The target is a LIM zinc-binding domain-containing protein from Eubacteriales, possibly a single domain of it.

Target sequence: MAGEKEKSYMCAFCGRWHRESDLTDYCGYRVCWGCLQVETFECEECGKRVPRSEVATFDCDGVEICQTCFDKHYTRCDACGLLLRQDKAHWHTKDGYEHPYCDDCIRELASENDKN

Starting minibinder sequence: SSSERAVYRAYKILEEARESGVESVRDAANALLSIFLRMSEEEQEKASSFIMRLVKKFLKDEKFAEQFVSYMESEENREFFLDLILRMIRRQQ

Predicted structure:
Amino acid sequence: MAGEKEKSYMCAFCGRWHRESDLTDYCGYRVCWGCLQVETFECEECGKRVPRSEVATFDCDGVEICQTCFDKHYTRCDACGLLLRQDKAHWHTKDGYEHPYCDDCIRELASENDKN
Amino acid sequence: SSSERAVYRAYKILEEARESGVESVRDAANALLSIFLRMSEEEQEKASSFIMRLVKKFLKDEKFAEQFVSYMESEENREFFLDLILRMIRRQQ
Repeated sequence: MAGEKEKSYMCAFCGRWHRESDLTDYCGYRVCWGCLQVETFECEECGKRVPRSEVATFDCDGVEICQTCFDKHYTRCDACGLLLRQDKAHWHTKDGYEHPYCDDCIRELASENDKN
Repeated sequence: SSSERAVYRAYKILEEARESGVESVRDAANALLSIFLRMSEEEQEKASSFIMRLVKKFLKDEKFAEQFVSYMESEENREFFLDLILRMIRRQQ
């Protein structure tokens, strides 16, 4: 409406008042920018903004992937726990099961076998 | 300890961003570092994951770094953002 002042609304997460332009619609709620950064994350695989409780990655990974995308595209090195894409892991069959390894750990495994 | 290594890693990536060729990334990293330094050692340990994730986003997304710098121009926002982080890490108990 012409001539109206910008309205303020309460952030659903922190309860503080913010100008409408400082709020984002998140799942039908108004949420301020600060709360979006702290309470949610944008999955780096699919781009969807999800609650931080849904993060599947750890501190050391330095990337935020939601559980759904992790299950579809990622795994962890069985030796060191390094986050890997499934299509970049070195899969080694042992006792009928596939086991993923990163480049370093598969190289160490090969080196250990050569010493024997 | 693994907790001490996490704080060390957070400082290392902050330092990397502070030396970026991109001004907004440097400024965002400086602003975030000033907040991180206001935390106790225990708070820093618990916040390190979040700090590192923000810094990695600065490095990948200059627009986000610009938004962060703009947000942090307000002392009220700086104090609020620190409070939000501290509330977040307390809930992780």

All structures and outcomes here are computed predictions, and none has been confirmed by experiment.

The first design makes the edits L84V and R91H in the binder's helix 5, where L84 rests against target G34, C35 and V38, and R91 forms a salt bridge with target E39. When these edits are introduced, predicted binding is greatly weakened. The model cannot place the binder reliably. Valine's shorter reach and histidine's lack of a dependable positive charge may both matter. The starting design remains the incumbent, the best so far.

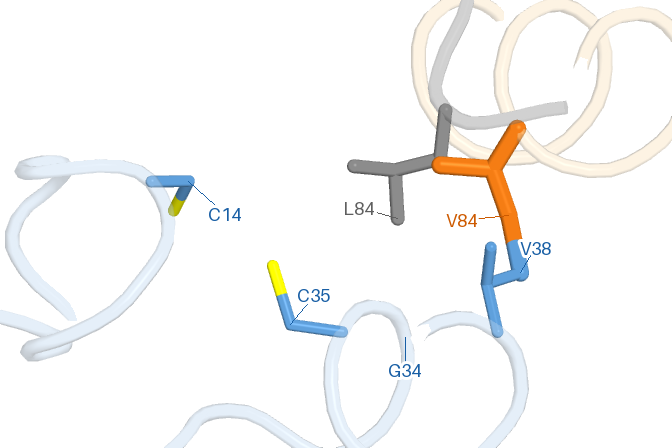
L84V beside target C14, G34, C35 and V38, with the old side chain gray, the new one orange and target residues blue. Only one of the repeated predictions is pictured each time, with dashes for its possible hydrogen bonds; the text goes by what most predictions agree on, which may be fewer bonds.

Next come R53W, K60R and F80W. In helix 3, R53 pairs with target E64 while lying near the like-charged target R52, and K60 pairs with target E44. F80, in helix 5, touches target C14, R16 and C32. The predicted result is a loss in affinity. No dependable pose emerges, though the bulky tryptophans, one of which erases a salt bridge, are plausible causes.

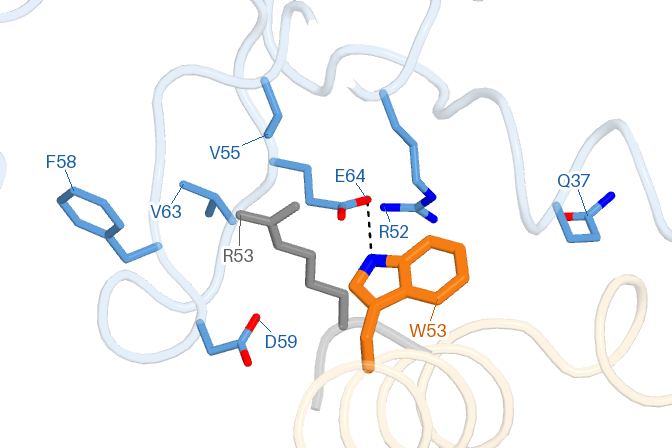
R53W among target R52, F58, D59 and E64.

Q67N shortens a helix 4 residue that grazes target W33, and R91I replaces the partner of target E39. Introduce these and the model gives a steep decline in binding. The binder's position becomes uncertain. Isoleucine cannot form a salt bridge, a possible reason that cannot be separated from the effect of Q67N.

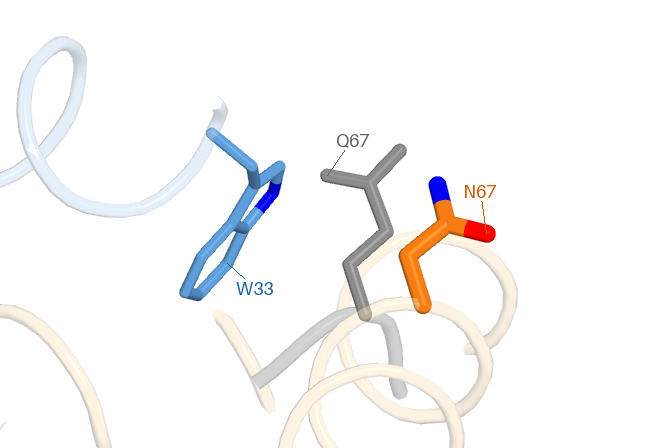
Q67N next to target W33.

F50S and Y71V replace two aromatic residues: F50 in helix 3 lies against target Q37, V38 and R52, and Y71 in helix 4 against target W33. The computed verdict is sharply reduced binding. The complex is too uncertain to inspect, but these small side chains probably leave uncovered the surface that the rings buried.

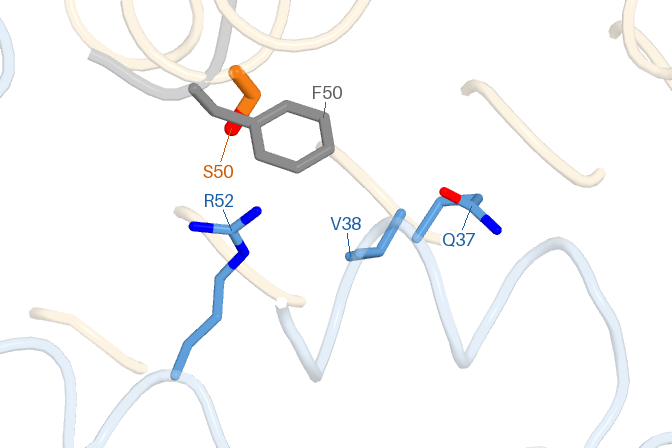
F50S with target Q37, V38 and R52.

Another design combines F64L, D83Y and R91K. F64 in helix 4 contacts target W33 and Q37, D83 in helix 5 has no steady partner, and R91 pairs with target E39. With these edits in the incumbent, predicted binding is weakened. L64 and K91 only brush their former partners, and Y83 finds none. Binder R87 takes over the salt bridge and Q67 hydrogen-bonds to target W33, while F50 loses target R52 and F80 loses target C32. Lysine seems an imperfect substitute for the longer arginine, although the cause of the loss is not isolated.

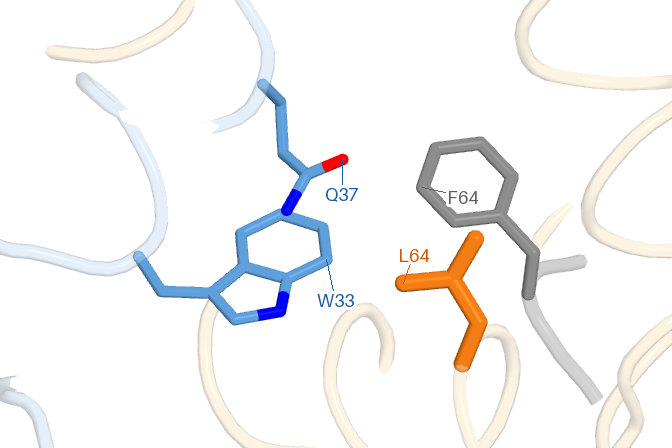
F64L with target W33 and Q37.

R53Y and L84F put rings in place of the arginine paired with target E64 and the leucine against target G34, C35 and V38. The model points to a large loss in affinity. It finds no trustworthy arrangement. Tyrosine gives up the charge, and phenylalanine may be too bulky for a site so close to the target's backbone.

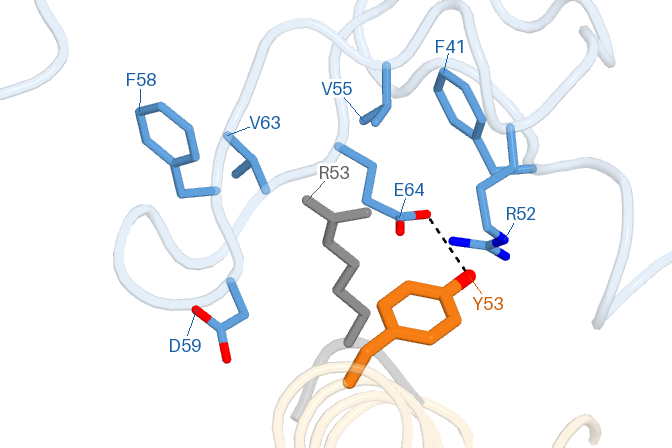
R53Y near target R52, F58, D59 and E64.

K56L and Q67I alter residues that graze target D61 and W33, respectively, while F81T replaces a helix 5 ring lying on target G34, Q37 and V38. What follows is a steep decline in predicted binding. The pose is unresolved. F81 had the most substantial contacts to lose, so the small, polar threonine is the likeliest suspect.

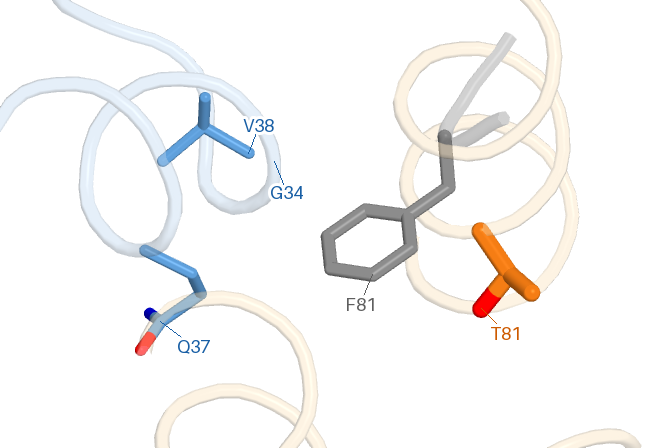
F81T overlaid on the incumbent's pose, with target G34, Q37 and V38.

F64V and Q67K both fall in helix 4, where F64 contacts target W33 and Q37, and Q67 only skims W33. The predicted verdict is improved binding. V64 has no steady contact, but K67 lies along target W33 and hydrogen-bonds to the backbone of target S21. Binder L54 also reaches W33, and S70 hydrogen-bonds to target R19. Meanwhile F50 loses target R52, F80 loses target C32, and the K60 salt bridge disappears.

Lysine suits such a site because its hydrocarbon stem can cover a ring while its tip reaches a carbonyl. Removing F64 may also let the helix settle differently, though the earlier design with F64L gained nothing overall. Both edits are kept in the new incumbent.

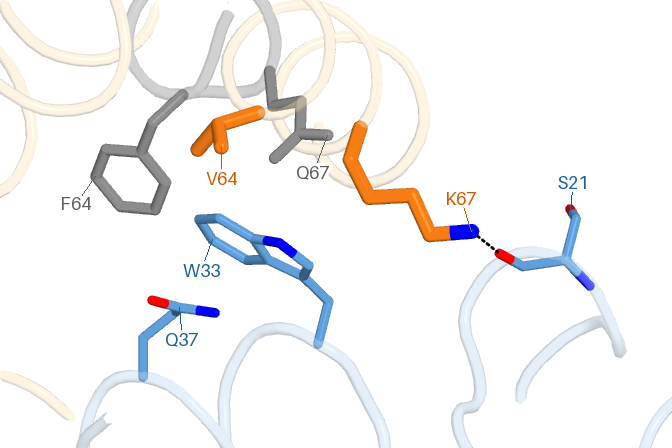
Q67K and F64V with target S21, W33 and Q37.

S49Y replaces a helix 3 serine hydrogen-bonded to target D59, and F81L replaces the ring now resting on target W33 and G34. When these enter the incumbent, modelled binding is weakened. Y49 touches target D59 and C60 without the hydrogen bond, and L81 only skims target G34 and V38. Binder Y71 also loses target H18 and C32, and N77 loses its hydrogen bond to target D22. Leucine may be too small to replace the ring, and tyrosine too long to bond as serine did.

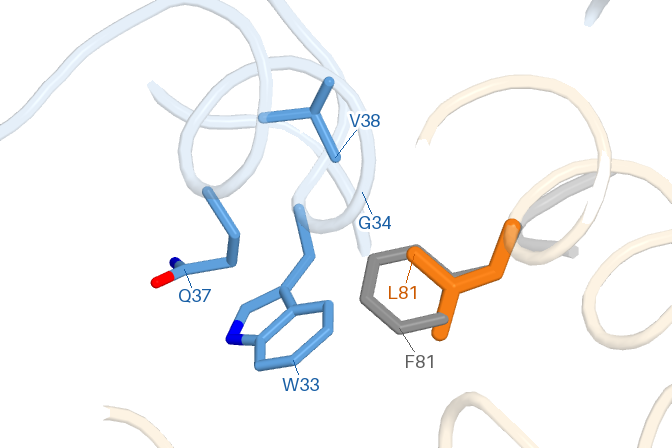
F81L with target W33, G34, Q37 and V38.

K57L changes a helix 3 lysine that brushes target Q37, and K67N changes the lysine spanning target W33 and S21. The expected result is a large loss in affinity. No reliable complex is found. Asparagine is probably too short to do the work of K67, although K57L may contribute.

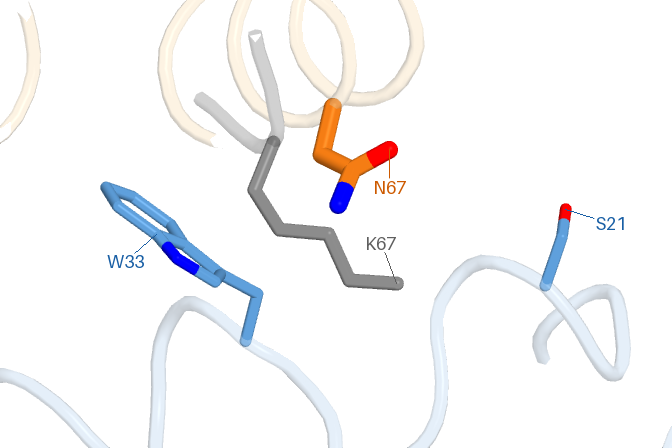
K67N with target S21 and W33.

F81H, I85S and M88V all lie in helix 5. F81 contacts target W33 and G34, I85 grazes target V38, and M88 rests against V38. Introduce the three and predicted binding falls steeply. The binder has no well-defined placement, plausibly because smaller or more polar side chains erode the hydrophobic face that covers the target's helix.

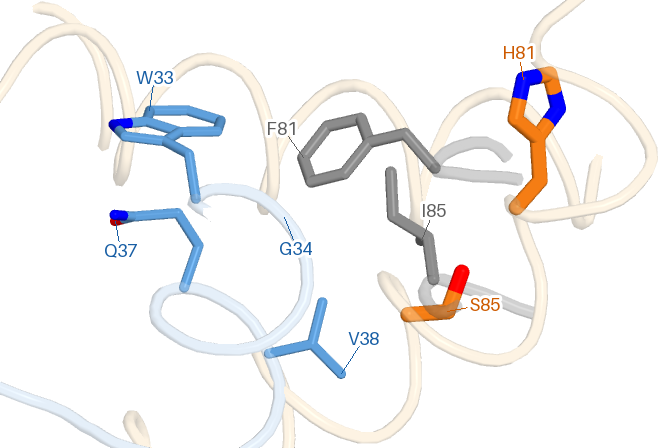
F81H and I85S overlaid on the incumbent's pose, with target W33, G34, Q37 and V38.

S2L in helix 1 and M72L in helix 4 change residues with no steady target contact, while F80L changes one touching target C14, R16 and C35. The computed verdict is improved binding. L2 and L72 remain out of contact, and L80 keeps target C14 and R16. The contacts do not explain the gain, but they suggest that position 80 needs no ring. This design becomes the incumbent, with all three edits.

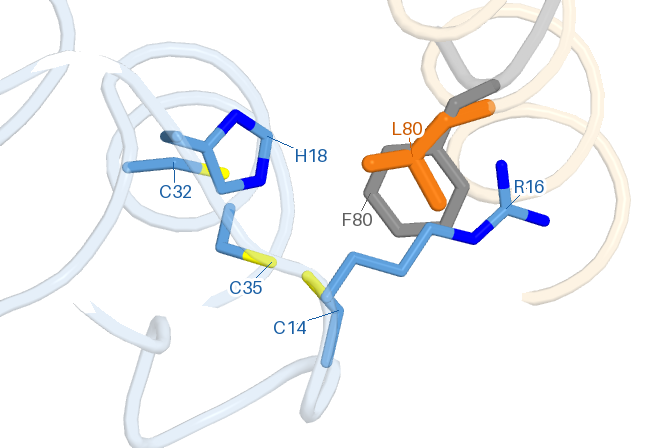
F80L among target C14, R16, H18, C32 and C35.

F50Y, F68L and Y71Q are tried together. F50 contacts target Q37 and V38, F68 in helix 4 contacts target W33, and Y71 spreads across target H18, D22, C32, W33 and G34. With these edits, predicted binding is greatly weakened. Y50 trades its packing for a hydrogen bond to the backbone of target Q37, L68 keeps target W33, and Q71 retains only W33. Binder K67 and S70 lose their hydrogen bonds to target S21 and R19. Losing the broad tyrosine ring probably matters most, consistent with the earlier design containing Y71V.

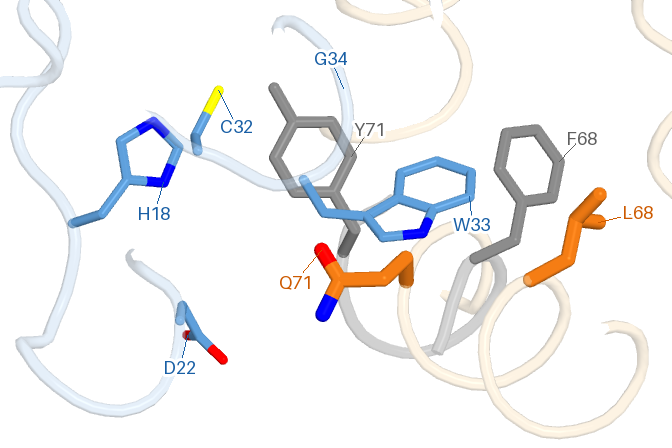
Y71Q and F68L with target H18, D22, C32, W33 and G34.

V55A trims a helix 3 residue with no steady target contact, and F68M replaces a ring lying against target W33. The model suggests a gain in affinity. A55 stays out of contact, M68 keeps target W33, binder F81 gains target Q37, and binder R53 no longer sits near the like-charged target R52. Flexible methionine may fit the tryptophan better, and repulsion may be eased, but neither edit is tested alone. Both pass into the new incumbent.

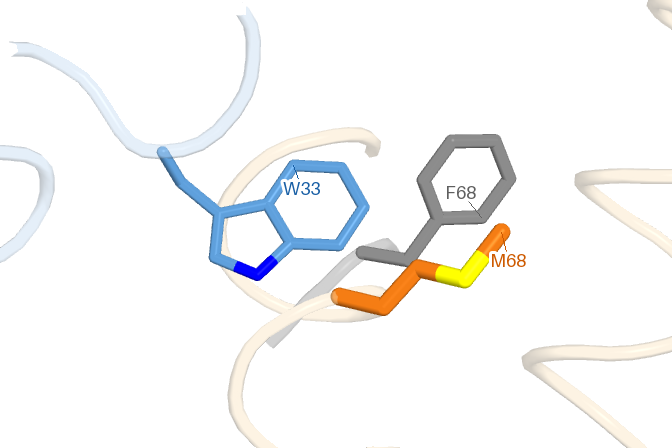
F68M against target W33.

L54A shortens the helix 3 leucine touching target W33, and L80M alters the one touching target C14 and R16. Introduce them and the prediction is a steep decline in binding. A54 loses contact, and M80 shifts from target C14 toward H18 while keeping R16. Binder F81 gains target V38, but S70 loses a hydrogen bond to target R19. A gap beside the tryptophan is a likely cost, perhaps compounded by the shift at position 80.

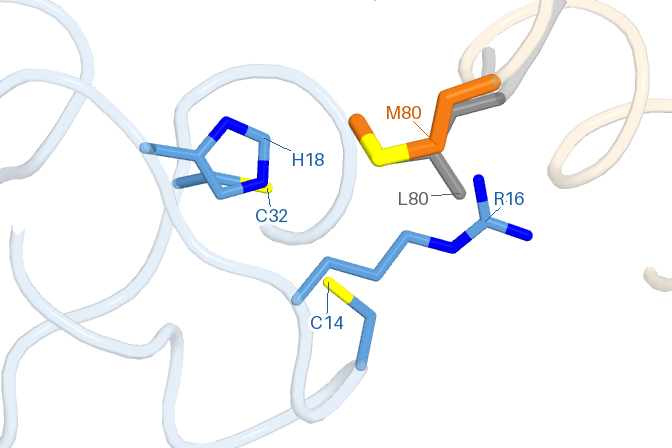
L80M with target C14, R16, H18 and C32.

L54A is then combined with K67E and R91Y. L54 and K67 both contact target W33, and R91 pairs with target E39. The predicted verdict is reduced binding. Neither A54 nor Y91 holds a partner, whereas E67 lies against target W33 and hydrogen-bonds to it. Binder Y71 gains a hydrogen bond to target H18 and F81 gains target V38, but F50 loses target R52 and R53 again approaches that positive charge. The lost packing and salt bridge seem to outweigh the new bonds.

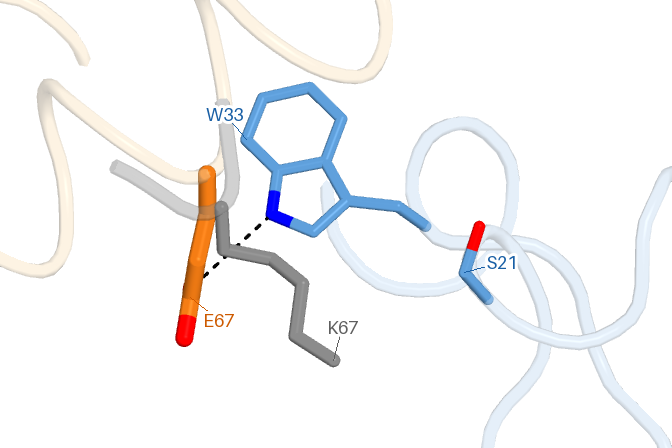
K67E with target S21 and W33.

R53E, M68E and L84M form the next design. R53 now pairs with target D59 and touches E64, M68 contacts target W33, and L84 covers target G34, C35 and V38. When these edits enter the incumbent, modelled binding is weakened. E53 faces the like-charged target E64, and E68 hardly reaches target W33. M84 keeps the leucine's contacts and adds target C14, while binder F81 gains target V38. The glutamates are the likelier cause, one bringing repulsion and the other replacing hydrophobic packing.

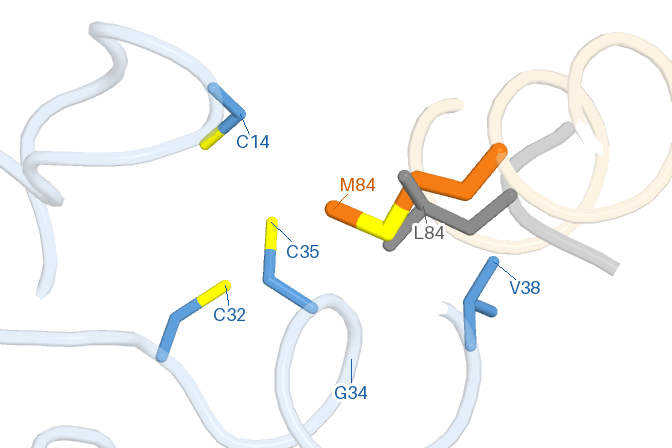
L84M among target C14, C32, G34, C35 and V38.

S49R, R53Y and N77H each replace a partner of an acidic residue. S49 hydrogen-bonds to target D59, R53 forms a salt bridge with it, and N77 in helix 5 hydrogen-bonds to target D22. The prediction is a large loss in affinity. The model settles on no reliable pose, possibly because several closely fitted polar contacts are disturbed at once.

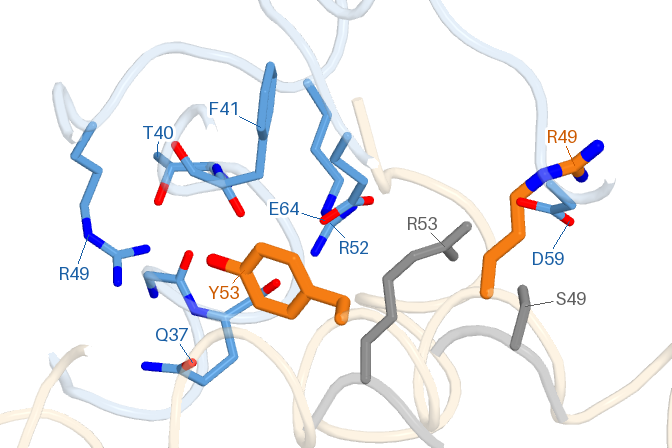
R53Y and S49R overlaid on the incumbent's pose, with target R49, R52, D59 and E64.

The best design overall is therefore the incumbent carrying S2L, V55A, F64V, Q67K, F68M, M72L and F80L. It has a confidently modelled interface and is predicted to bind far better than the start.

Final sequence: SLSERAVYRAYKILEEARESGVESVRDAANALLSIFLRMSEEEQEKASSFIMRLAKKFLKDEKVAEKMVSYLESEENRELFLDLILRMIRRQQ

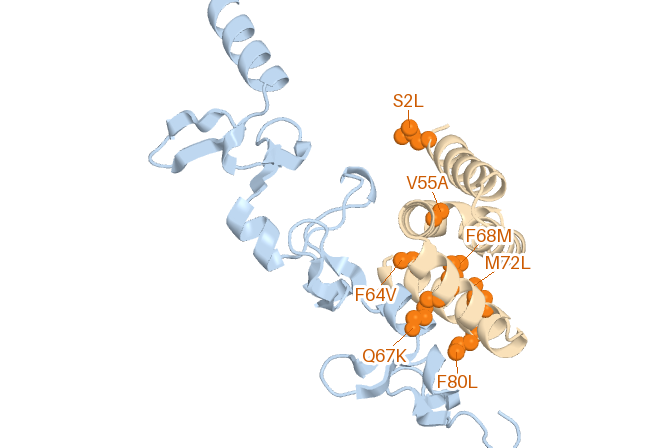
The final complex, with the target pale blue, the binder pale orange and side chains that differ from the start as orange spheres.

The predictions favor a binder that covers the target's helix from W33 to V38 with hydrophobic side chains. Target W33 is surrounded by binder L54, the stem of K67, M68, Y71 and F81, while F50, L84 and M88 cover target V38. Rings are favored at binder positions 50, 71 and 81, but are dispensable at 64, 68 and 80, where the best design has valine, methionine and leucine.

Around this core, the predictions favor polar partners: binder S49 and R53 for target D59, R91 for target E39, N77 for target D22, and S70 and E73 for target R19. Because the edits came in groups, each preference is an inference. The modelled results argue against shrinking positions 50, 54, 71 or 81, putting asparagine at 67 or a ring at 84, placing acids at 53 or 68, and giving up the arginines at 53 and 91.